Researcher: The binder covers a helix of the target, the loop after it and neighbouring strands. The target is a DUF4357 domain-containing protein from Halomonas, and the binder is an antibody Fv.

Target: MVFSRDAGDFSAIGYRCVEAASSQAAGASSEQVEPPLTLYLNERGAEGTGREVADGFVVLKCSLARIEETLSIHDYMREQRQLLQMRGVLAPQNGKLIFTQDFRFSSPSTAAGVLVGGSANGRLAWKDLNGVTLKSLQDARLAKI

Starting design: VH: QVQLQESGAELVRPGASVKLSCKASGYTFTRFFMNWVKQRPGQGLEWIGNINPSNGQTNYNQKFKDKATLTVDKSSNTAYIQLSSPTSEDSAVYYCTRPADEDDYWGQGTTLTVSA VL: DIQLTQSPALMSASPGEKVTMTCSASSSVNSVYWYQQKPRSSPKPWIYLTSKLDSGVPARFSGSGSGTSYSLTISSMEAEDAATYYCQQERNLTVTFGGGTKLELK

This is the structural model for those sequences.
């Protein structure tokens, strides 16, 4: 019996990730709202999967953040990465920091910064499966007025 | 089930070093920092410090830098706090705690008595 | 270090009364965590990330705040709520606790 709502996998060596890519949880909700678009980040060895939500940006379990931080990293970002490690949301595995659970950030840029260990423009770093940036997707939604 | 099993109550003489333990089970030990918290009778909570079990990195409250030494043994999933040169002011309950995003856990505490 | 000042240090409430206690930080913090402690027991996690209830915490509890000012509220006091409540912060990986608010049943 496993309680694992959002706990990391209890495997012997590392964190078990059935699939790093989004596991479509579509159709699980009782009311079918348009599912959030899944976005991907691949920057300098960081490998993230995420979704926009009403009050922020969720990075999905099994996303990989860089251990190394850029010289230009803001104190806020360094603190966020350290706090996530303290509370077990980020854990070291195979030279990276793995997300052991889904985690909601205040913005796509904060999420991207945590993954890359430095400054990041989330609207450019996050892309759909076709490589279309979050910026382009958001601009397209606004143009439909 | 997450459990933090702390060592039993200790009675020591002033100046005799003491080492308290906290054995973790039910989760991946190296995933979370382990924190230590002191509470003297009838008083509030004081953070002593924490340790990252994956690499041994520690952060200490300045007040405790010369009093406490935090270590871990990854092979036994056990965290330790060693108190140097105990005095009556070190008599307290010592908690190990494992913070998490949602499911913080606190041990039941170890009572240390330093008899003058 | 960021100091947390809890007010009041001691308060009483009758069953059914609304209770509000505060936690003030000496400088801005990211979030505050609340713990409930009853005599001879370890502290229990109660509210995390300022406003989210830990497992098993009754819905009559709520938390709010930002920056330097945070509060815990009980919408309707019950006898089992008599306890000491501590707030905590962790800015810069330096954990500090408030001095506690002891809530007694009137």

Modeller: Every structure and binding outcome here is a computed prediction, not a measurement. Numbering is sequential along each chain. Binder residues are marked heavy or light, and all others are the target's.

Researcher: Is binding worse or better with light R91K?

Modeller: Worse, by prediction. Light Arg91 in CDR-L3 forms a salt bridge with Glu79 on the target helix. Lysine keeps the charge but hardly reaches Glu79, suggesting that arginine's length and broad tip matter.

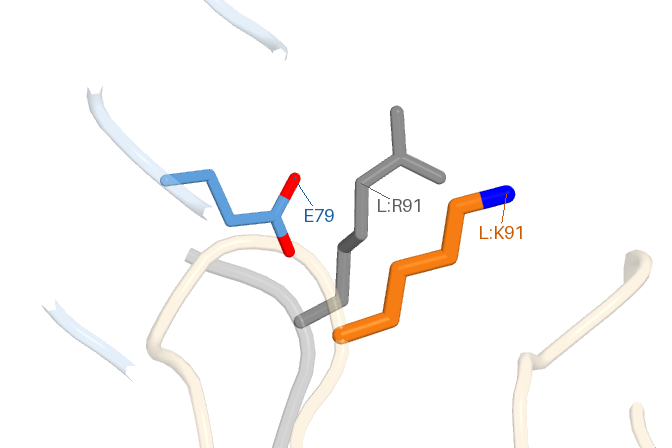
Light R91K beside Glu79, with the old side chain gray, the new one orange and target residues blue. In every panel, a dashed line is a polar contact in that particular model; the text follows the consensus of the predictions, so the two can differ.

Researcher: Is heavy F32G with heavy F33E a gain or a loss?

Modeller: A large predicted loss. In CDR-H1, heavy Phe32 rests against Arg87 and Gly88, while heavy Phe33 covers Gln85 and Met86 and shares a backbone hydrogen bond with Met86. The variant has no reliable placement. Losing aromatic packing is a plausible cause, though neither mutation is isolated.

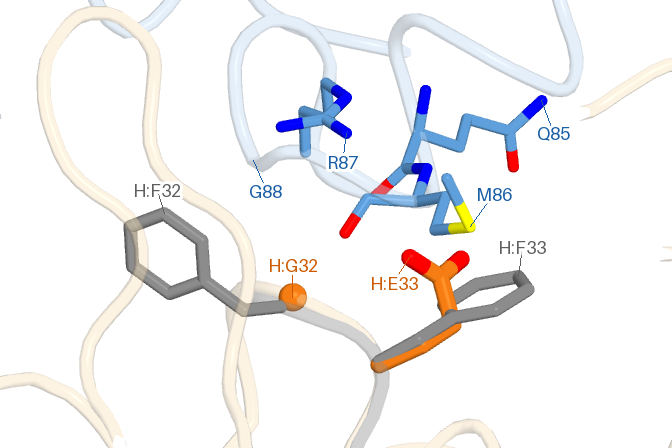
Heavy F32G and F33E laid onto the earlier pose, near Gln85, Met86, Arg87 and Gly88.

Researcher: True or false: heavy F32Y costs some binding.

Modeller: True, binding is predicted to fall. Tyrosine still lies against Arg87 and Gly88, so its own contacts don't explain this. Elsewhere, hydrogen bonds from heavy Arg31 to Gln101 and light Tyr33 to Arg87 disappear.

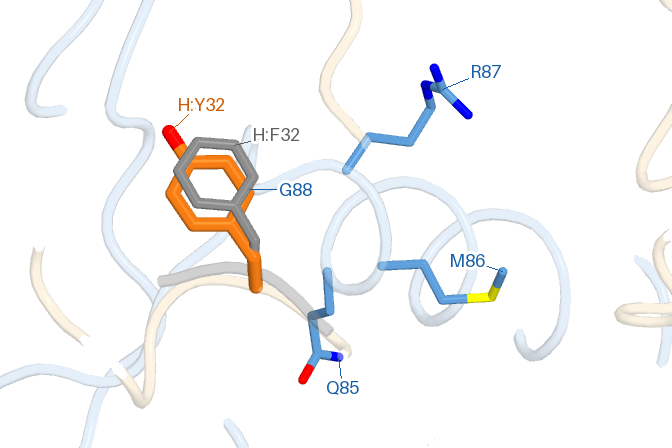
Heavy F32Y near Arg87 and Gly88.

Researcher: Does heavy N50H with light E90D reduce binding?

Modeller: Yes, predicted binding drops sharply, with no dependable pose. Heavy Asn50 in CDR-H2 only grazes Met86, whereas light Glu90 in CDR-L3 touches Leu83 and Met86 and forms a salt bridge with Arg87. The bulkier histidine, the shorter acid or both could be responsible.

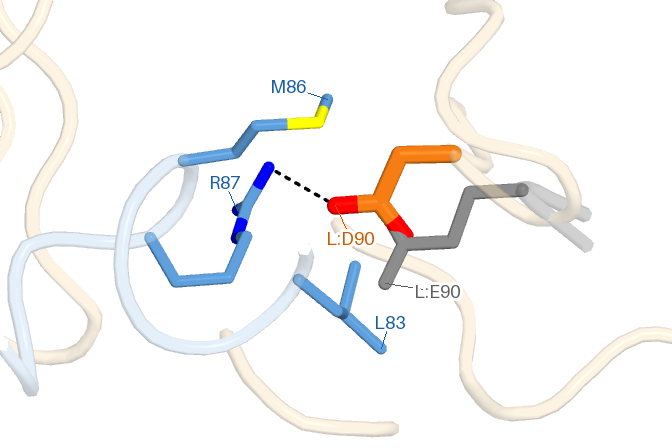
Light E90D near Leu83, Met86 and Arg87.

Researcher: Could heavy R31V cost the binder some grip?

Modeller: No, the modelled grip tightens, and this becomes the current lead. Heavy Arg31 in CDR-H1 lies against Tyr15, Gly88 and Thr100, hydrogen bonding to Thr100, Gln101 and the Gly88 backbone. Valine simply nestles against Gly88 and Ala91. A compact nonpolar group may suit these small residues better than a long, charged one.

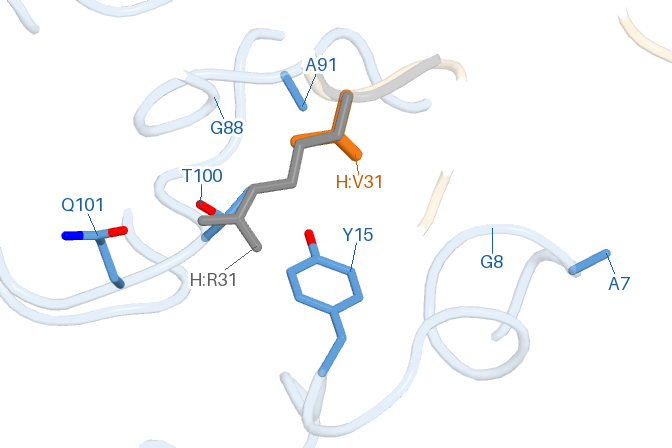
Heavy R31V near Tyr15, Gly88, Ala91, Thr100 and Gln101.

Researcher: On that lead, is binding worse or better with heavy F33L?

Modeller: Far worse, as computed, and the binder cannot be placed with confidence. Leucine is still hydrophobic, so Gln85 and Met86 may need the flat face of phenylalanine.

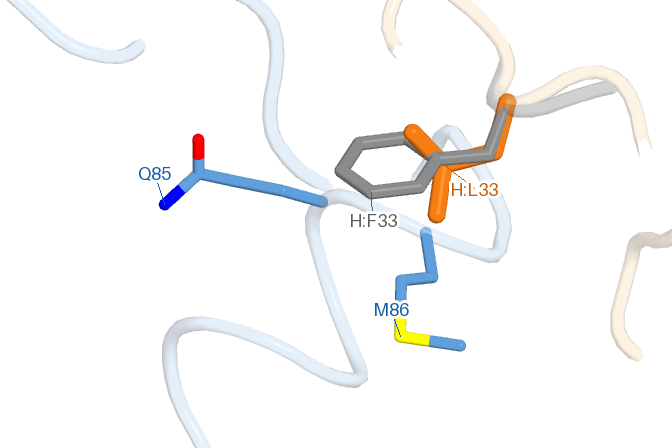
Heavy F33L laid onto the earlier pose, near Gln85 and Met86.

Researcher: Is light E90D with light R91K a gain or a loss?

Modeller: A large loss is expected, and the pose is uncertain. Both charges survive, but the shorter side chains may struggle to maintain the lead's salt bridges to Arg87 and Glu79 together.

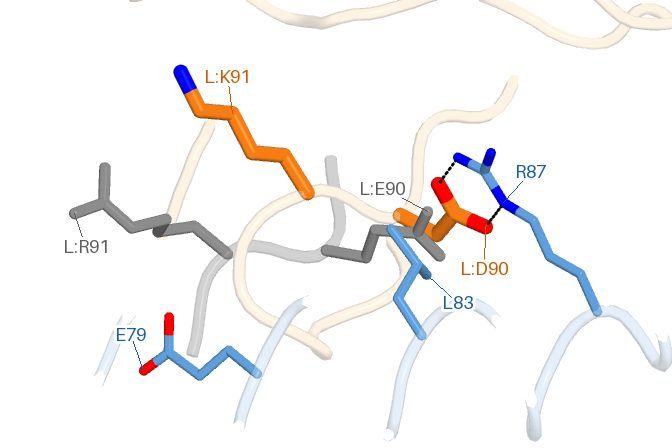
Light E90D and R91K near Glu79, Leu83 and Arg87.

Researcher: True or false: light L93K costs some binding.

Modeller: True, much of the predicted binding goes. Light Leu93 in CDR-L3 sits against Gln82 and Leu83 on the helix. Lysine yields no trustworthy pose, perhaps because burying a charge there is costly.

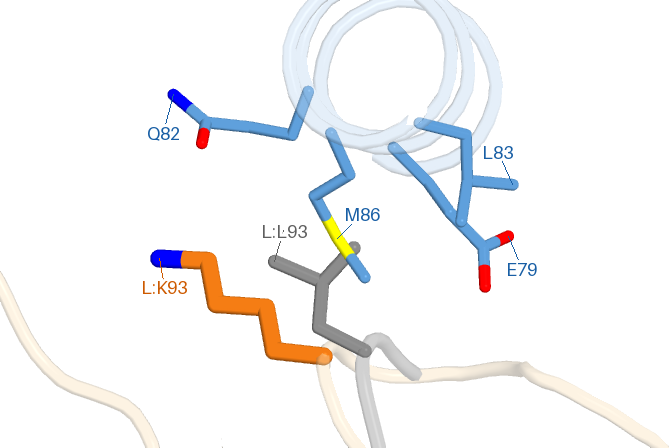
Light L93K laid onto the earlier pose, near Gln82 and Leu83.

Researcher: Does heavy F33Y with light E90D reduce binding?

Modeller: Yes, greatly, in the prediction. Light Asp90 keeps the Arg87 salt bridge, and heavy Tyr33 still covers Gln85 and Met86 but loses the backbone hydrogen bond. The binder shifts, taking heavy Phe32 and heavy Pro99 off Arg87. Either mutation could drive that movement.

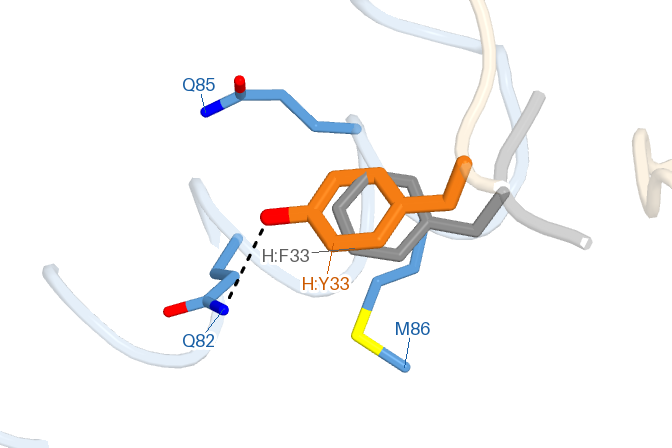
Heavy F33Y near Gln82, Gln85 and Met86.

Researcher: Could light R91Q cost some grip?

Modeller: Yes, the modelled grip loosens greatly. Glutamine still touches Glu79, but a hydrogen bond replaces the salt bridge. Together with the lysine trial, this suggests the position needs both charge and reach.

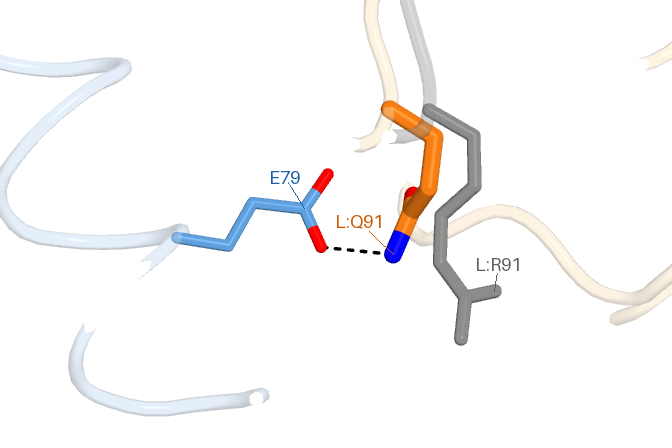
Light R91Q beside Glu79.

Researcher: Is binding worse or better with heavy F33M and light R91Y?

Modeller: Far worse, by prediction, with no convincing pose. Methionine removes the ring over Gln85 and Met86, and tyrosine removes the charge facing Glu79. Their effects can't be separated here.

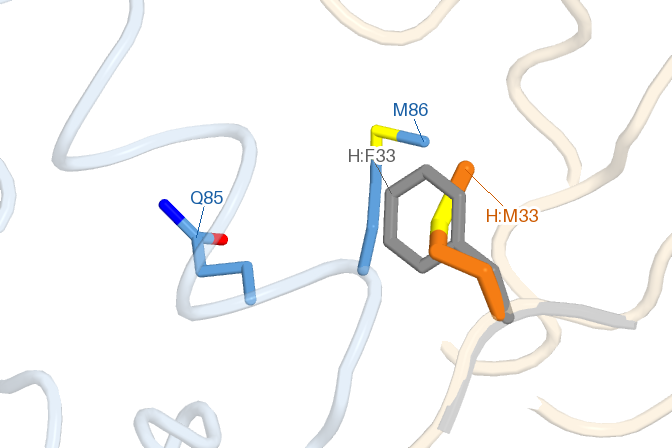
Heavy F33M laid onto the earlier pose, near Gln85 and Met86.

Researcher: Is heavy V31Y a gain or a loss?

Modeller: A predicted loss. Tyrosine keeps the Ala91 contact, reaches Thr100 and hydrogen bonds to Gln93, but leaves Gly88. As with arginine, extra hydrogen bonding apparently doesn't compensate for bulk here.

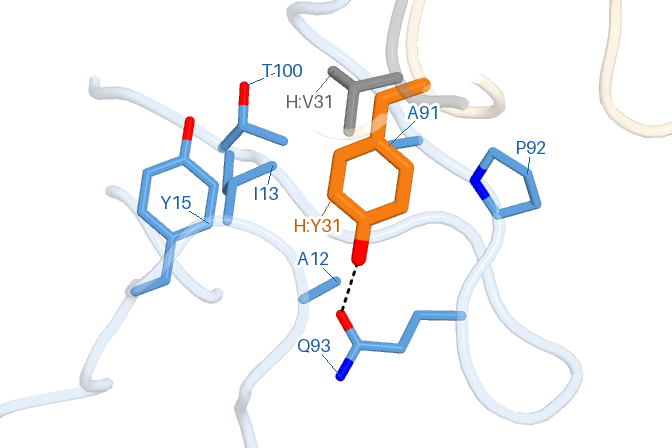
Heavy V31Y near Ala91, Gln93 and Thr100.

Researcher: True or false: heavy P99A costs some binding.

Modeller: False; computed binding is about the same. Alanine at this CDR-H3 position touches Arg87 as proline does, so the ring seems dispensable. The current lead keeps proline.

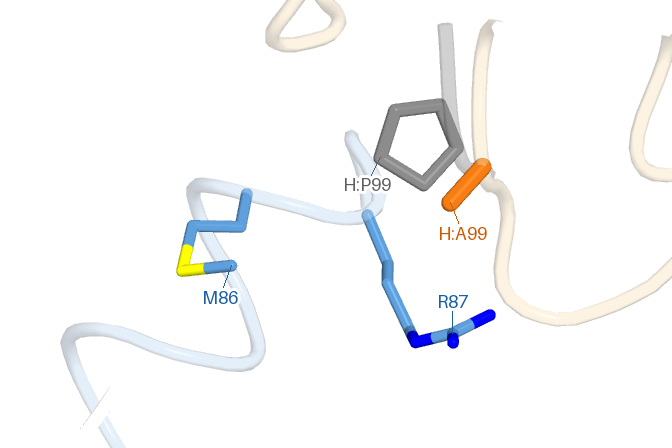
Heavy P99A near Met86 and Arg87.

Researcher: Does heavy S54Y with heavy D101L reduce binding?

Modeller: No, predicted binding rises greatly, and both mutations join the current lead. In CDR-H2, heavy Ser54 scarcely meets Pro92, whereas tyrosine settles against it. In CDR-H3, heavy Asp101 touches Phe103 and hydrogen bonds to Gln101; leucine gives up that bond and contacts both Val89 and Phe103. Each plausibly covers more nonpolar surface, but neither can take the credit alone.

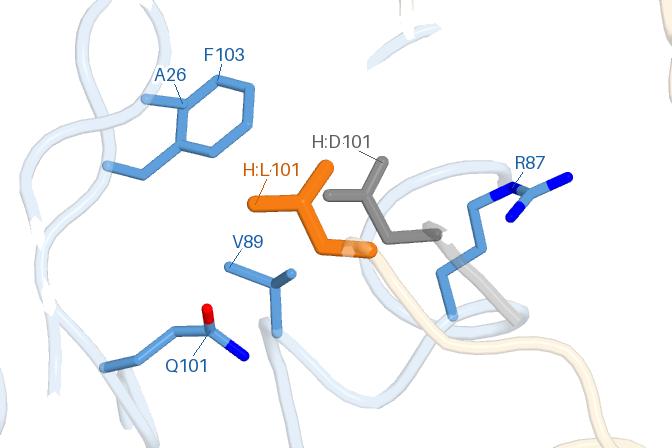
Heavy D101L near Val89, Gln101 and Phe103.

Researcher: Could light Y48F with light N92D cost that lead some grip?

Modeller: No, the modelled grip stays much as before, and neither is kept. Light position 48, in the framework, makes no lasting target contact either way. Light Asn92 in CDR-L3 just brushes Glu79, and aspartate puts a like charge beside it. A regained hydrogen bond from light Tyr33 to Arg87 may offset the repulsion.

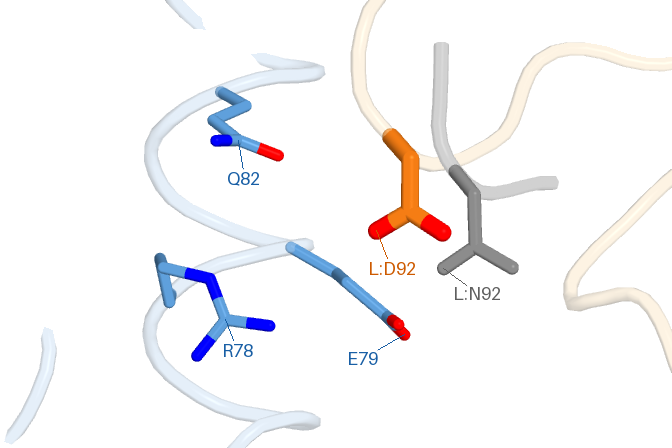
Light N92D near Arg78, Glu79 and Gln82.

Researcher: Is binding worse or better with heavy V31N and light K52N?

Modeller: Neither; it is predicted to hold, and the current lead stands. Heavy Asn31 keeps the Ala91 contact but loses Gly88. In CDR-L2, replacing light Lys52 removes a positive charge near Arg104. Small losses and gains may cancel.

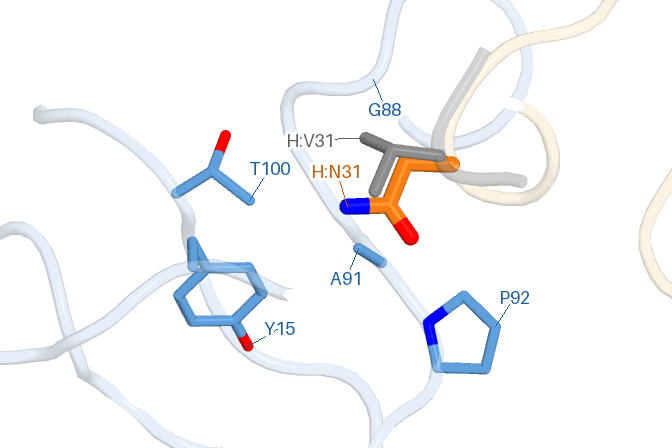
Heavy V31N near Gly88 and Ala91.

Researcher: Is heavy L101V a gain or a loss?

Modeller: A wash, as computed, so leucine stays. The shorter valine loses Val89 but still meets Phe103, suggesting that a nonpolar contact with that ring is enough.

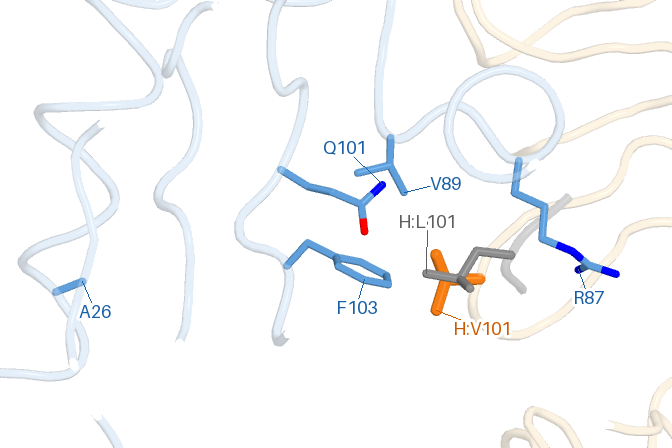
Heavy L101V near Val89 and Phe103.

Researcher: Which design is best overall?

Modeller: The one carrying heavy R31V, S54Y and D101L, which is predicted to bind far better than the start, with a confidently modelled interface.

Final design: VH: QVQLQESGAELVRPGASVKLSCKASGYTFTVFFMNWVKQRPGQGLEWIGNINPYNGQTNYNQKFKDKATLTVDKSSNTAYIQLSSPTSEDSAVYYCTRPALEDDYWGQGTTLTVSA VL: DIQLTQSPALMSASPGEKVTMTCSASSSVNSVYWYQQKPRSSPKPWIYLTSKLDSGVPARFSGSGSGTSYSLTISSMEAEDAATYYCQQERNLTVTFGGGTKLELK

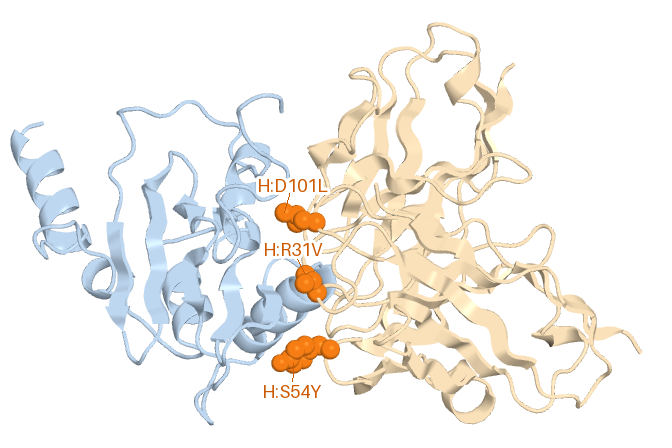
The whole final complex, with the target pale blue, the binder pale orange and side chains that differ from the start as orange spheres.

Researcher: What does this target want from a binder?

Modeller: Along the helix and loop, the predictions favor phenylalanines at heavy 32 and 33, leucine at light 93, and arginine at light 91 facing Glu79. The favored design surrounds Arg87 with salt bridges from light Glu90 and heavy Asp104 and a backbone hydrogen bond from heavy Ala100, though those heavy positions are untested. Toward the strands, the predictions favor a compact residue at heavy 31, plus the combination of tyrosine at heavy 54 against Pro92 and leucine or valine at heavy 101 against Phe103.

They argue against bulk at heavy 31, lysine at light 93, and even conservative swaps at heavy 32, heavy 33 or light 91. Shortening light Glu90 also looks risky, although that mutation only ever appears alongside another.